# Substitutions in an antibody Fv against an acyl-CoA thioesterase

## The starting design

The starting design was an antibody Fv, a pair of heavy-chain and light-chain variable domains, set against an acyl-CoA thioesterase from Actinomycetes. All structures and outcomes here are computational predictions, untested by experiment.

Target sequence: MFVHRIRVRYSECDQQGVMFVGHYMFYYDVALTELWRAHVCRYQDMVEKGDDMMVAESRLRYVRSARFDDQVDIEIPIHHLGTTSVITRPVFRVDGQVITEGEVRHVFIDPAANSKKPIPDYVRTALSTIE

Starting design: VH: QVQLVQSGAEVKKPGSSVKVSCKTSGGFFNNAAINWVRQAPGQGPEWMGRVVPVYGIINYAQKFQGRITITADKSTSTAYMELSSLTSEDTAIYYCARLRGPILKLGFVYWGQGTLVTVSS VL: QSVLTQPPSASGTPGQRVTISCSGSSSDIGLYDFNWYQHLPGTAPKLLMSSGDYRISGVPARFSGSKSGTSASLAISGLRSEDEADYYCASLDLSRITWVFGGGTKLTVL

Predicted structure:
């Protein structure tokens, strides 16, 4: 299972030390980029092959907020590999406890043609190996 | 292919506001961050802020907090940047720009043509 | 706040190799991306390198980059007169989720 850890900084928090909820999707995007680097390829390599993806839908459920200096572990389980789309279900943890969870659907696109395309075989194969 | 088309040049008086538009053609407006970067004469680029419609997120650089507003209109695929309380130091070319992903992938690959804003009395 | 520091100028003669450095002020900068831009007056910056070492399609192979920790380097080999430009590094400051640009390096081709 893929996990990426980010430490919450002061500037990411309100005056009471509570992380702004808007940062969770930024943390997810950072973690997803590292998942790609670890299991698929560098993201820019995929784009140069004419394969890209965009978020089609996202939602988060906030259990409680992270606080300044927390180490947030971001797990990104692959929930579904469709024909053109991938659904992930990120889980954010502090000290092993779930603080936020979500669901994000990406669709694969051909950026030159500006149209949807099937998940490339090398991507599908790589993502299928993640437990 | 993605194109970003900005509104035309403007001349403004100190203390007023400017609102620059950035229309996206080609690509998916809702799925990409629209970033605003300005460049004053003789200076490097300066990131001002972004809107990420698919995440429902807007962020501003600290320097502009309190006088910048960035919005998006999905029906017209247009983002807007409004800067208030203008001074002569706000004279710059204002660009909208996009990464190929919402926030953190590849640098700014797509740029608008730029909008010159001149602030003078 | 995070800062990217570049030398204000660099120079070389045609055919030489020139290196431009970029140093981040904190551990929060440069972890996930370092970009290099070429800037010619009157135009938008042009992306040359991403992730420190990845050359963008269409950029001549004589441009190369590297990164280590919070620092990055751009190298131009076989220097040509058309390489005379301003060069900016940029990186994501994760703690504020903001983009930071360096002050720039004016490259002169002698």
């Amino acid at each position: 299972m893929f996990v990426h850890r980010i430490r919450v900084r002061y500037s990411e928090c309100d005056q009471q030390g509570v992380m702004f909820v808007g940062h969770y999707m930024f943390y997810y995007d950072v973690a997803l980029t590292e998942l790609w680097r670890a299991h698929v390829c560098r993201y820019q390599d995929m784009v140069e092959k004419g394969d890209d993806m965009m978020v089609a839908e996202s939602r988060l459920r906030y259990v409680r907020s992270a606080r300044f200096d927390d180490q947030v572990d971001i797990e990104i389980p692959i929930h579904h590999l469709g024909t053109t789309s991938v659904i992930t279900r990120p889980v954010f943890r502090v000290d092993g406890q779930v603080i936020t969870e979500g669901e994000v659907r990406h669709v694969f696109i051909d950026p030159a043609a500006n149209s949807k395309k099937p998940i490339p075989d090398y991507v599908r194969t790589a993502l299928s190996t993640i437990e | 292919q993605v194109q970003l088309v900005q509104s035309g040049a403007e001349v403004k008086k100190p203390g007023s506001s400017v609102k620059v538009s950035c229309k996206t053609s080609g690509g998916f407006f809702n799925n990409a961050a629209i970033n605003w970067v300005r460049q004053a004469p003789g200076q490097g680029p300066e990131w001002m802020g972004r809107v990420v419609p698919v995440y429902g997120i807007i962020n501003y650089a600290q320097k502009f907090q309190g006088r910048i507003t960035i919005t998006a209109d999905k029906s017209t695929s247009t983002a807007y940047m409004e800067l208030s309380s203008l001074t002569s130091e706000d004279t710059a070319i204002y660009y909208c720009a996009r990464l190929r992903g919402p926030i953190l992938k590849l640098g700014f690959v797509y740029w608008g043509q730029g909008t010159l804003v001149t602030v003078s009395s | 706040q995070s800062v990217l520091t570049q030398p204000p100028s660099a120079s070389g003669t045609p055919g030489q190799r020139v290196t431009i450095s970029c140093s981040g002020s904190s551990s929060d900068i440069g972890l996930y991306d370092f970009n290099w831009y070429q800037h010619l007056p009157g135009t938008a910056p042009k992306l040359l390198m991403s992730s420190g070492d990845y050359r963008i399609s269409g950029v001549p192979a004589r441009f190369s980059g590297s990164k280590s920790g919070t620092s990055a380097s751009l190298a131009i080999s076989g220097l040509r007169s058309e390489d005379e430009a301003d060069y900016y590094c940029a990186s994501l400051d994760l703690s504020r989720i903001t983009w930071v640009f360096g002050g720039g390096t004016k490259l002169t081709v002698l």

Numbering runs sequentially along each chain, without an antibody numbering scheme. Heavy-chain CDR-H1 and CDR-H2, two of the binding loops, lay against the target's strand residues Met54 and Val55, with CDR-H2 also reaching Met25 and Phe26. CDR-H3 spanned the target's helical surface from Phe26 and Val30 to Tyr43 and Val47. The light chain added salt bridges to target Arg9 and Arg42 and hydrogen bonds to Gln44.

Each variant was built from, and compared with, the best design so far, called the reference.

## Heavy-chain leucine 104 to tyrosine, light-chain tyrosine 32 to phenylalanine and serine 95 to aspartate

With these three substitutions, predicted binding went down. Heavy-chain Leu104 and light-chain Tyr32 had both touched target Val30, while light-chain Ser95 had met target Arg9 and Ser11. The variant could not be placed reliably on the target, so its contacts offered no explanation. The starting design remained the reference.

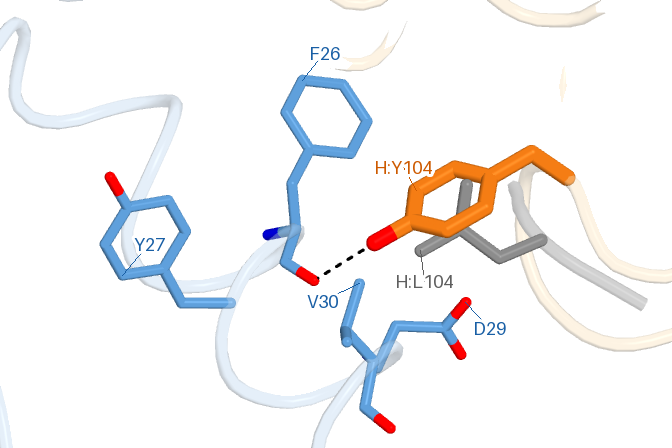
Heavy-chain leucine 104 to tyrosine near target Phe26, Asp29 and Val30, with the old side chain gray, the new one orange and target residues blue. In every panel, a dashed line is a polar contact in that particular model; the text follows the consensus of the predictions, so the two can differ.

## Heavy-chain glycine 26 to histidine

Introduced into the reference, this CDR-H1 substitution produced essentially no change in predicted binding. Both glycine and histidine only grazed target Asn114, suggesting that a side chain had little to offer at this edge. Glycine stayed.

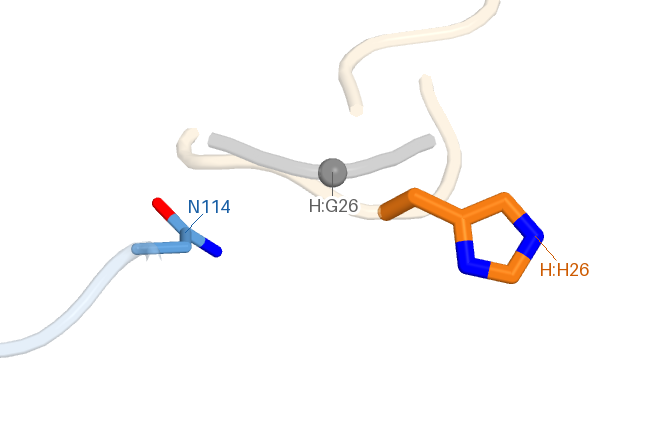
Heavy-chain glycine 26 to histidine beside target Asn114.

## Heavy-chain lysine 105 to phenylalanine

This CDR-H3 substitution was expected to raise affinity greatly. The lysine had rested against target Tyr43, whereas the ring settled among target Phe26, Asp29, Val30 and Thr33. Covering this largely nonpolar helix face with an uncharged ring probably helped.

The surroundings shifted too: heavy-chain Ile103 moved from target Phe26 to Thr33 and Tyr43, and heavy-chain Arg100 gained a salt bridge to target Glu48. This variant became the reference.

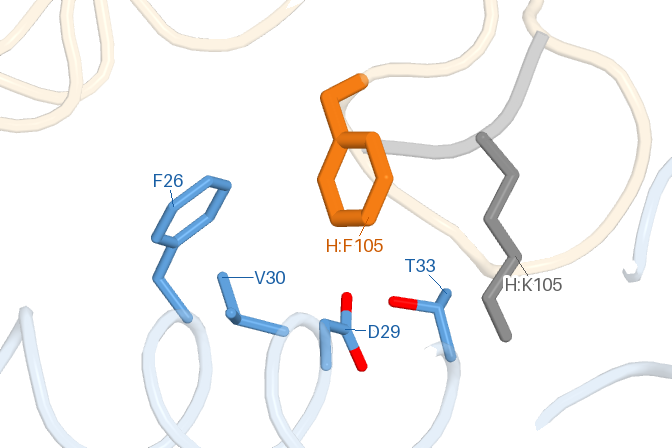
Heavy-chain lysine 105 to phenylalanine among target Phe26, Asp29, Val30 and Thr33, with the old binder overlaid on the new pose.

## Heavy-chain arginine 100 to alanine and tyrosine 110 to threonine, light-chain leucine 94 to phenylalanine

Incorporating these substitutions was predicted to reduce affinity. Heavy-chain Ala100 gave up the arginine's contact with target Val47 and its bridge to Glu48, while heavy-chain position 110 lost only a marginal contact. In CDR-L3, light-chain Phe94 reached target Tyr27 and Val30 but lost Arg9 and a backbone hydrogen bond to His23. The lost polar bonds may have mattered, though no substitution was isolated. None was kept.

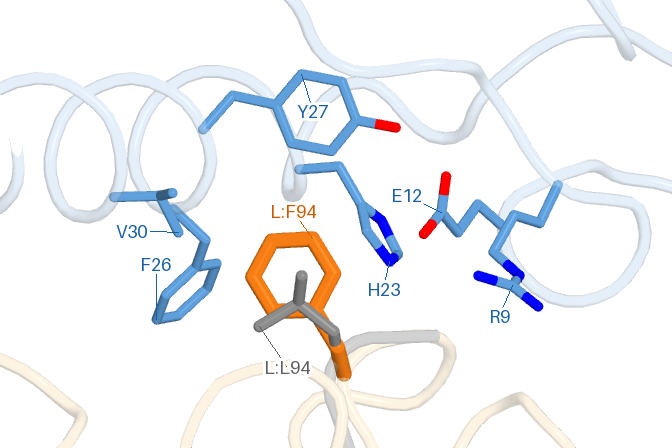
Light-chain leucine 94 to phenylalanine near target Arg9, His23, Phe26, Tyr27 and Val30.

## Heavy-chain proline 102 and isoleucine 103 to methionine, light-chain glycine 30 to asparagine

This variant's affinity was estimated to be lower than the reference's. Heavy-chain Met102 traded target Met53 for Met54 and Val55, and heavy-chain Met103 added target Leu32 to Thr33 and Tyr43. Light-chain Asn30, like the glycine, only brushed target Arg9. Meanwhile, light-chain Leu94 and Ser95 lost contacts, so gains in one loop may have come at another's expense. The reference stood.

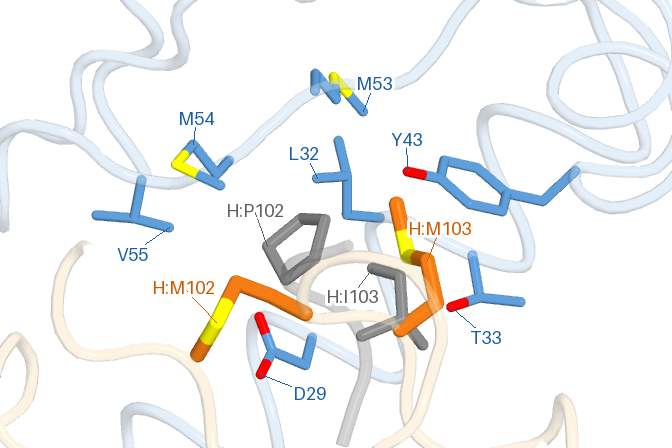
Heavy-chain proline 102 and isoleucine 103 to methionine near target Leu32, Thr33, Tyr43 and Met53 to Val55.

## Heavy-chain proline 102 to methionine and leucine 106 to phenylalanine, light-chain glycine 30 to asparagine

Taken together, these substitutions gave a variant expected to bind far more tightly than the reference. Heavy-chain Phe106 kept the leucine's contacts with target Tyr43 and Gln44 and added Thr33. Heavy-chain Met102 now lay against target Tyr43, to which heavy-chain Gly101 made a backbone hydrogen bond, and light-chain Asn30 leaned on target Arg9. Heavy-chain Arg100 lost its salt bridge.

Two substitutions were shared with the previous variant, which pointed to the new ring, the retained heavy-chain Ile103, or both. All three were carried into the new reference.

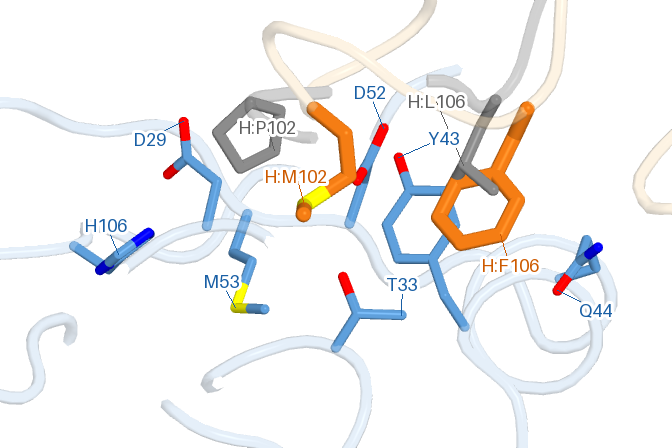
Heavy-chain proline 102 to methionine and leucine 106 to phenylalanine near target Thr33, Tyr43, Gln44 and Met53.

## Light-chain asparagine 30 to aspartate

With this CDR-L1 substitution, predicted binding fell. The aspartate turned simple contact with target Arg9 into a salt bridge, while heavy-chain Phe28 lost target Ser115. Charged groups pay to shed water, and this bridge may not have repaid the cost. Asparagine stayed.

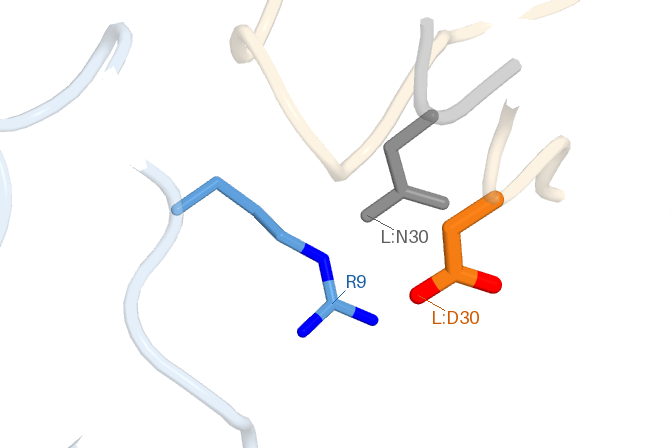
Light-chain asparagine 30 to aspartate beside target Arg9.

## Heavy-chain phenylalanine 106 to leucine

Introduced into the reference, this reversion produced a large loss in predicted binding. Leucine held target Tyr43 and Gln44 but exchanged Thr33 for Val47. As a lone change, it showed that the phenylalanine mattered, probably because its broad ring spanned the helices carrying Thr33 and Tyr43. Phenylalanine was retained.

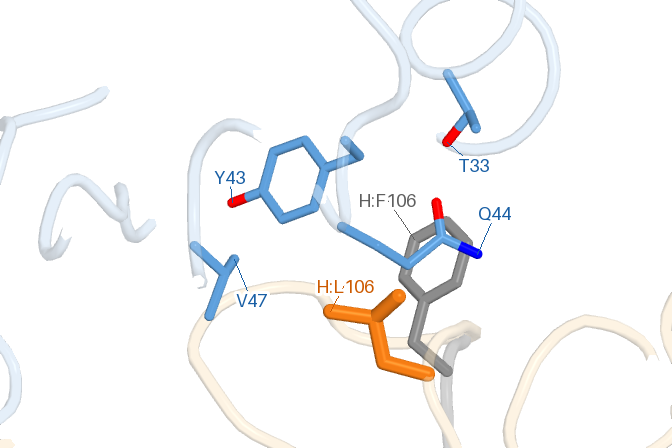
Heavy-chain phenylalanine 106 to leucine among target Thr33, Tyr43, Gln44 and Val47.

## Light-chain serine 50 to aspartate

This framework substitution was expected to lower affinity sharply. Serine had scarcely reached target Gln44, and aspartate formed a hydrogen bond to it, so the contacts did not explain the loss. Partly burying a charge against a neutral partner was one possible cause. Serine stayed.

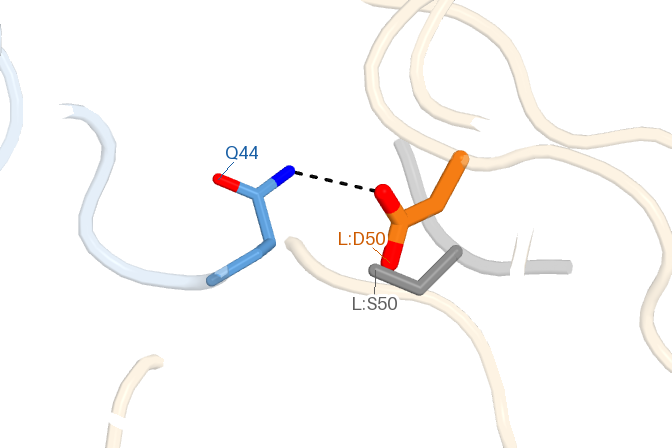
Light-chain serine 50 to aspartate beside target Gln44.

## Light-chain tyrosine 32 to aspartate

Incorporating this CDR-L1 substitution was predicted to reduce affinity greatly. In the reference, the tyrosine formed a hydrogen bond to target Glu34, but aspartate made no lasting contact. It was shorter and shared the glutamate's negative charge, which plausibly made it a poor partner. It was discarded.

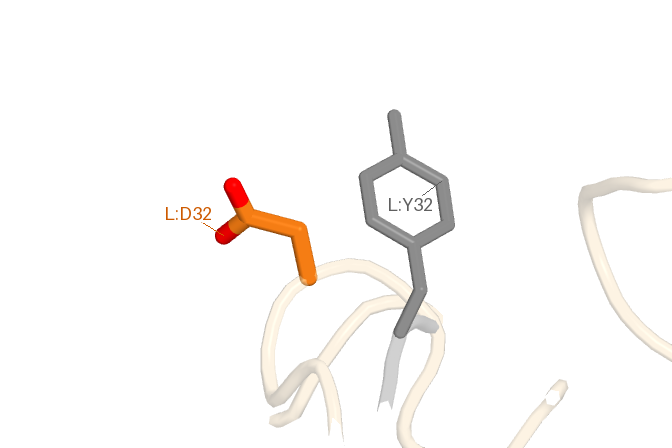
Light-chain tyrosine 32 to aspartate, with the old binder overlaid on the new pose and no target residue near enough to draw.

## Heavy-chain tyrosine 55 to serine, light-chain serine 50 to aspartate

This variant's affinity was estimated to be far below the reference's. Heavy-chain Tyr55 had covered target Met25, Asp29, Val55 and Ser58 and formed a hydrogen bond to Asp29; serine kept none of this. Light-chain Asp50 only skimmed target Gln44. Because that aspartate had already been costly alone, the tyrosine's share of the loss remained unknown. Neither change was kept.

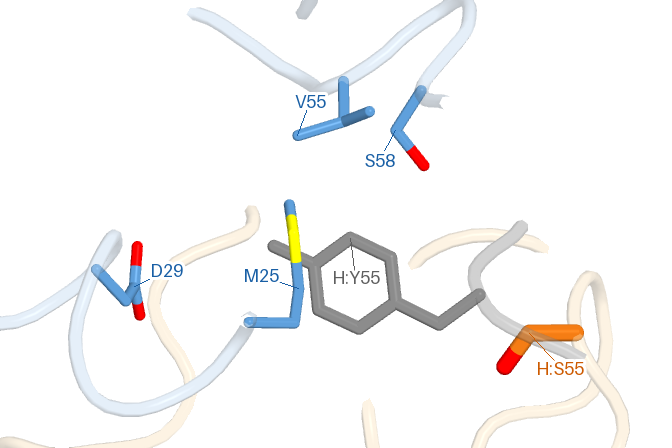
Heavy-chain tyrosine 55 to serine near target Met25, Asp29, Val55 and Ser58.

## Heavy-chain isoleucine 57 to phenylalanine and phenylalanine 106 to alanine, light-chain serine 51 to valine

Together, these substitutions were expected to make binding much weaker. Heavy-chain Phe57 left target Phe26 for Gly22 and Met25, and heavy-chain Ala106 kept only target Tyr43. Light-chain Val51 touched target Gln44 but lacked the hydroxyl for serine's hydrogen bond. Given the leucine result, removing the ring at heavy-chain position 106 probably contributed. The reference was unchanged.

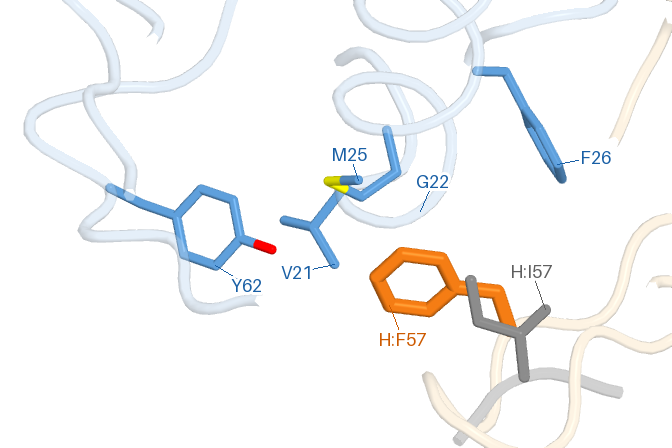
Heavy-chain isoleucine 57 to phenylalanine near target Gly22, Met25 and Phe26.

## Heavy-chain asparagine 59 to histidine, isoleucine 103 to serine and phenylalanine 106 to tyrosine

With these substitutions, predicted binding dropped steeply. Heavy-chain His59 lost a faint contact with target Phe26, and heavy-chain Ser103 met target Tyr43 where isoleucine had grazed Asp29. Heavy-chain Tyr106, like leucine, exchanged target Thr33 for Val47, and heavy-chain Gly101 lost its hydrogen bond to target Tyr43. The added hydroxyl may have displaced the ring, though the other changes could share the blame. All were dropped.

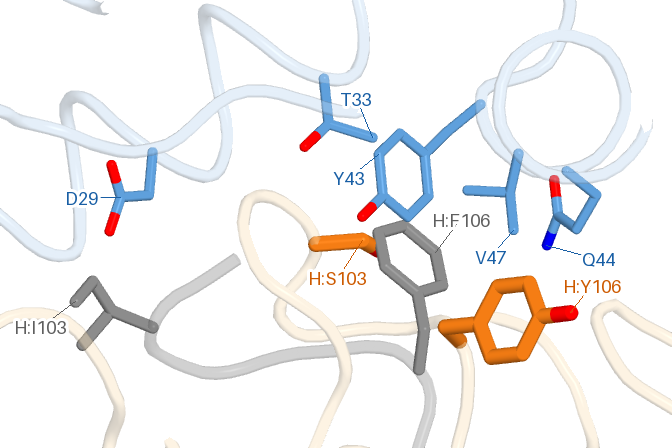
Heavy-chain phenylalanine 106 to tyrosine and isoleucine 103 to serine near target Asp29, Thr33, Tyr43, Gln44 and Val47.

## Heavy-chain valine 54 to leucine

Introduced into the reference, this CDR-H2 substitution produced a large loss in predicted binding. Leucine kept target Val55 and added Ala56, but neighboring heavy-chain Tyr55 lost target Ser58 and Asp29, including the hydrogen bond. The longer side chain apparently nudged the tyrosine out of place. Valine stayed.

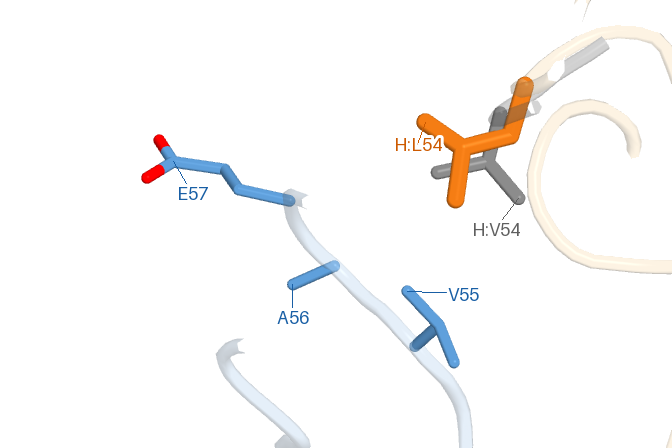
Heavy-chain valine 54 to leucine beside target Val55, Ala56 and Glu57.

## Heavy-chain arginine 100 to lysine and phenylalanine 106 to tyrosine

This pair was expected to lower affinity considerably. Heavy-chain Lys100 kept target Val47 and added a salt bridge to Glu48. Heavy-chain Tyr106 also bonded to target Glu48 but left Thr33 and Tyr43. The new polar bonds seemingly could not replace that packing, although tyrosine was never tried alone. Neither substitution was adopted.

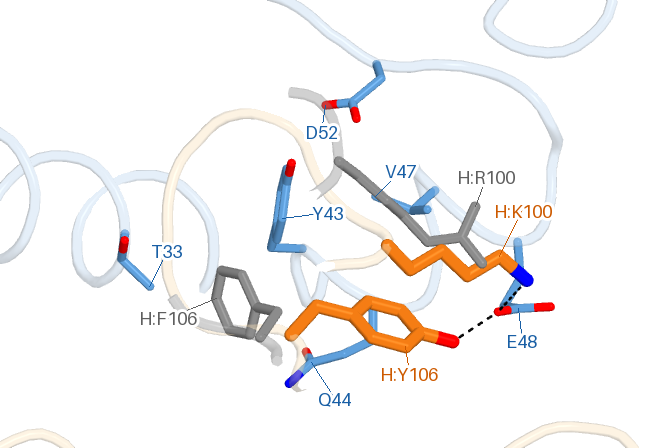
Heavy-chain phenylalanine 106 to tyrosine and arginine 100 to lysine near target Thr33, Tyr43, Val47 and Glu48.

## Light-chain serine 50 to glycine

Incorporating glycine was predicted to leave affinity about the same. Only the serine's glancing contact with target Gln44 disappeared. This suggested that aspartate had hurt through its added charge or bulk, since serine itself was dispensable. The reference kept serine.

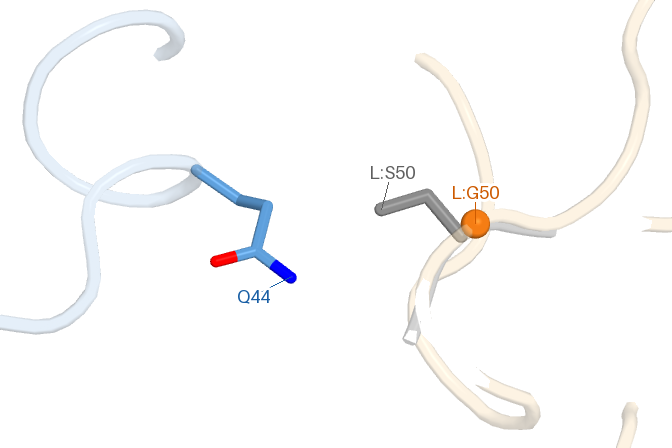
Light-chain serine 50 to glycine near target Gln44.

## Light-chain isoleucine 56 to proline and tryptophan 99 to aspartate

This variant's affinity was estimated to be higher than the reference's. Neither original residue had held the target. Light-chain Pro56 just reached target Glu48, while light-chain Asp99, in CDR-L3, stayed out of contact. Light-chain Ser57 gained a backbone hydrogen bond to target Glu48, and light-chain Ser51 lost its bond to target Gln44. Proline may have reshaped CDR-L2, but the effect seemed indirect and neither change could be credited alone. Both were kept.

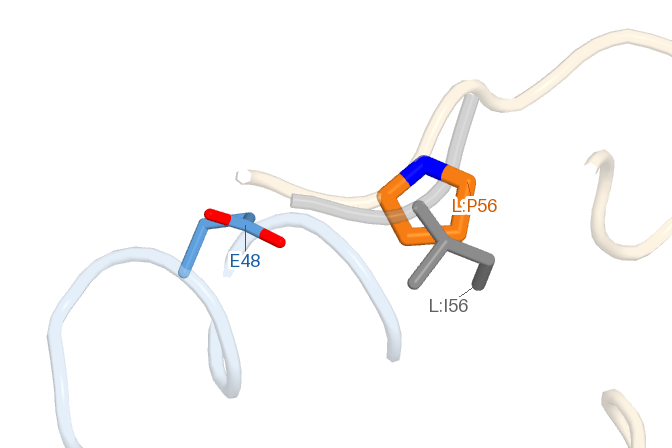
Light-chain isoleucine 56 to proline near target Glu48.

## The final design

That last variant was the best overall, with a confidently modelled interface and far better predicted binding than the start. It carried heavy-chain Met102, Phe105 and Phe106 and light-chain Asn30, Pro56 and Asp99.

Final design: VH: QVQLVQSGAEVKKPGSSVKVSCKTSGGFFNNAAINWVRQAPGQGPEWMGRVVPVYGIINYAQKFQGRITITADKSTSTAYMELSSLTSEDTAIYYCARLRGMILFFGFVYWGQGTLVTVSS VL: QSVLTQPPSASGTPGQRVTISCSGSSSDINLYDFNWYQHLPGTAPKLLMSSGDYRPSGVPARFSGSKSGTSASLAISGLRSEDEADYYCASLDLSRITDVFGGGTKLTVL

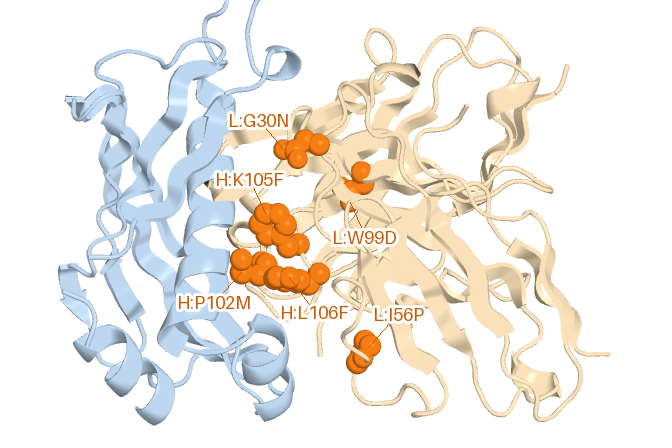
The final complex, with the target pale blue, the binder pale orange and side chains that differ from the start as orange spheres.

## What this target wants from a binder

The predictions most clearly favored two phenylalanines in CDR-H3: heavy-chain Phe105 over target Asp29 and Val30, and heavy-chain Phe106 against target Thr33, Tyr43 and Gln44. Every replacement at heavy-chain position 106 lost Thr33 and belonged to a much poorer variant.

Around that core, they favored compact heavy-chain Val54 beside Tyr55, whose ring and hydroxyl suited target Met25 and Asp29, and light-chain Tyr32, long enough to reach target Glu34. Heavy-chain Phe28 on target Met54 and Ile109, and light-chain Tyr54 on target Gln44 and Glu48, also carried the modelled interface but were never varied.

The predictions disfavored aspartate at light-chain positions 30, 32 and 50, even where it added a salt bridge or hydrogen bond, and extra bulk at heavy-chain position 54. They favored a neutral residue facing target Arg9 and a small, uncharged one at light-chain position 50, beside target Gln44.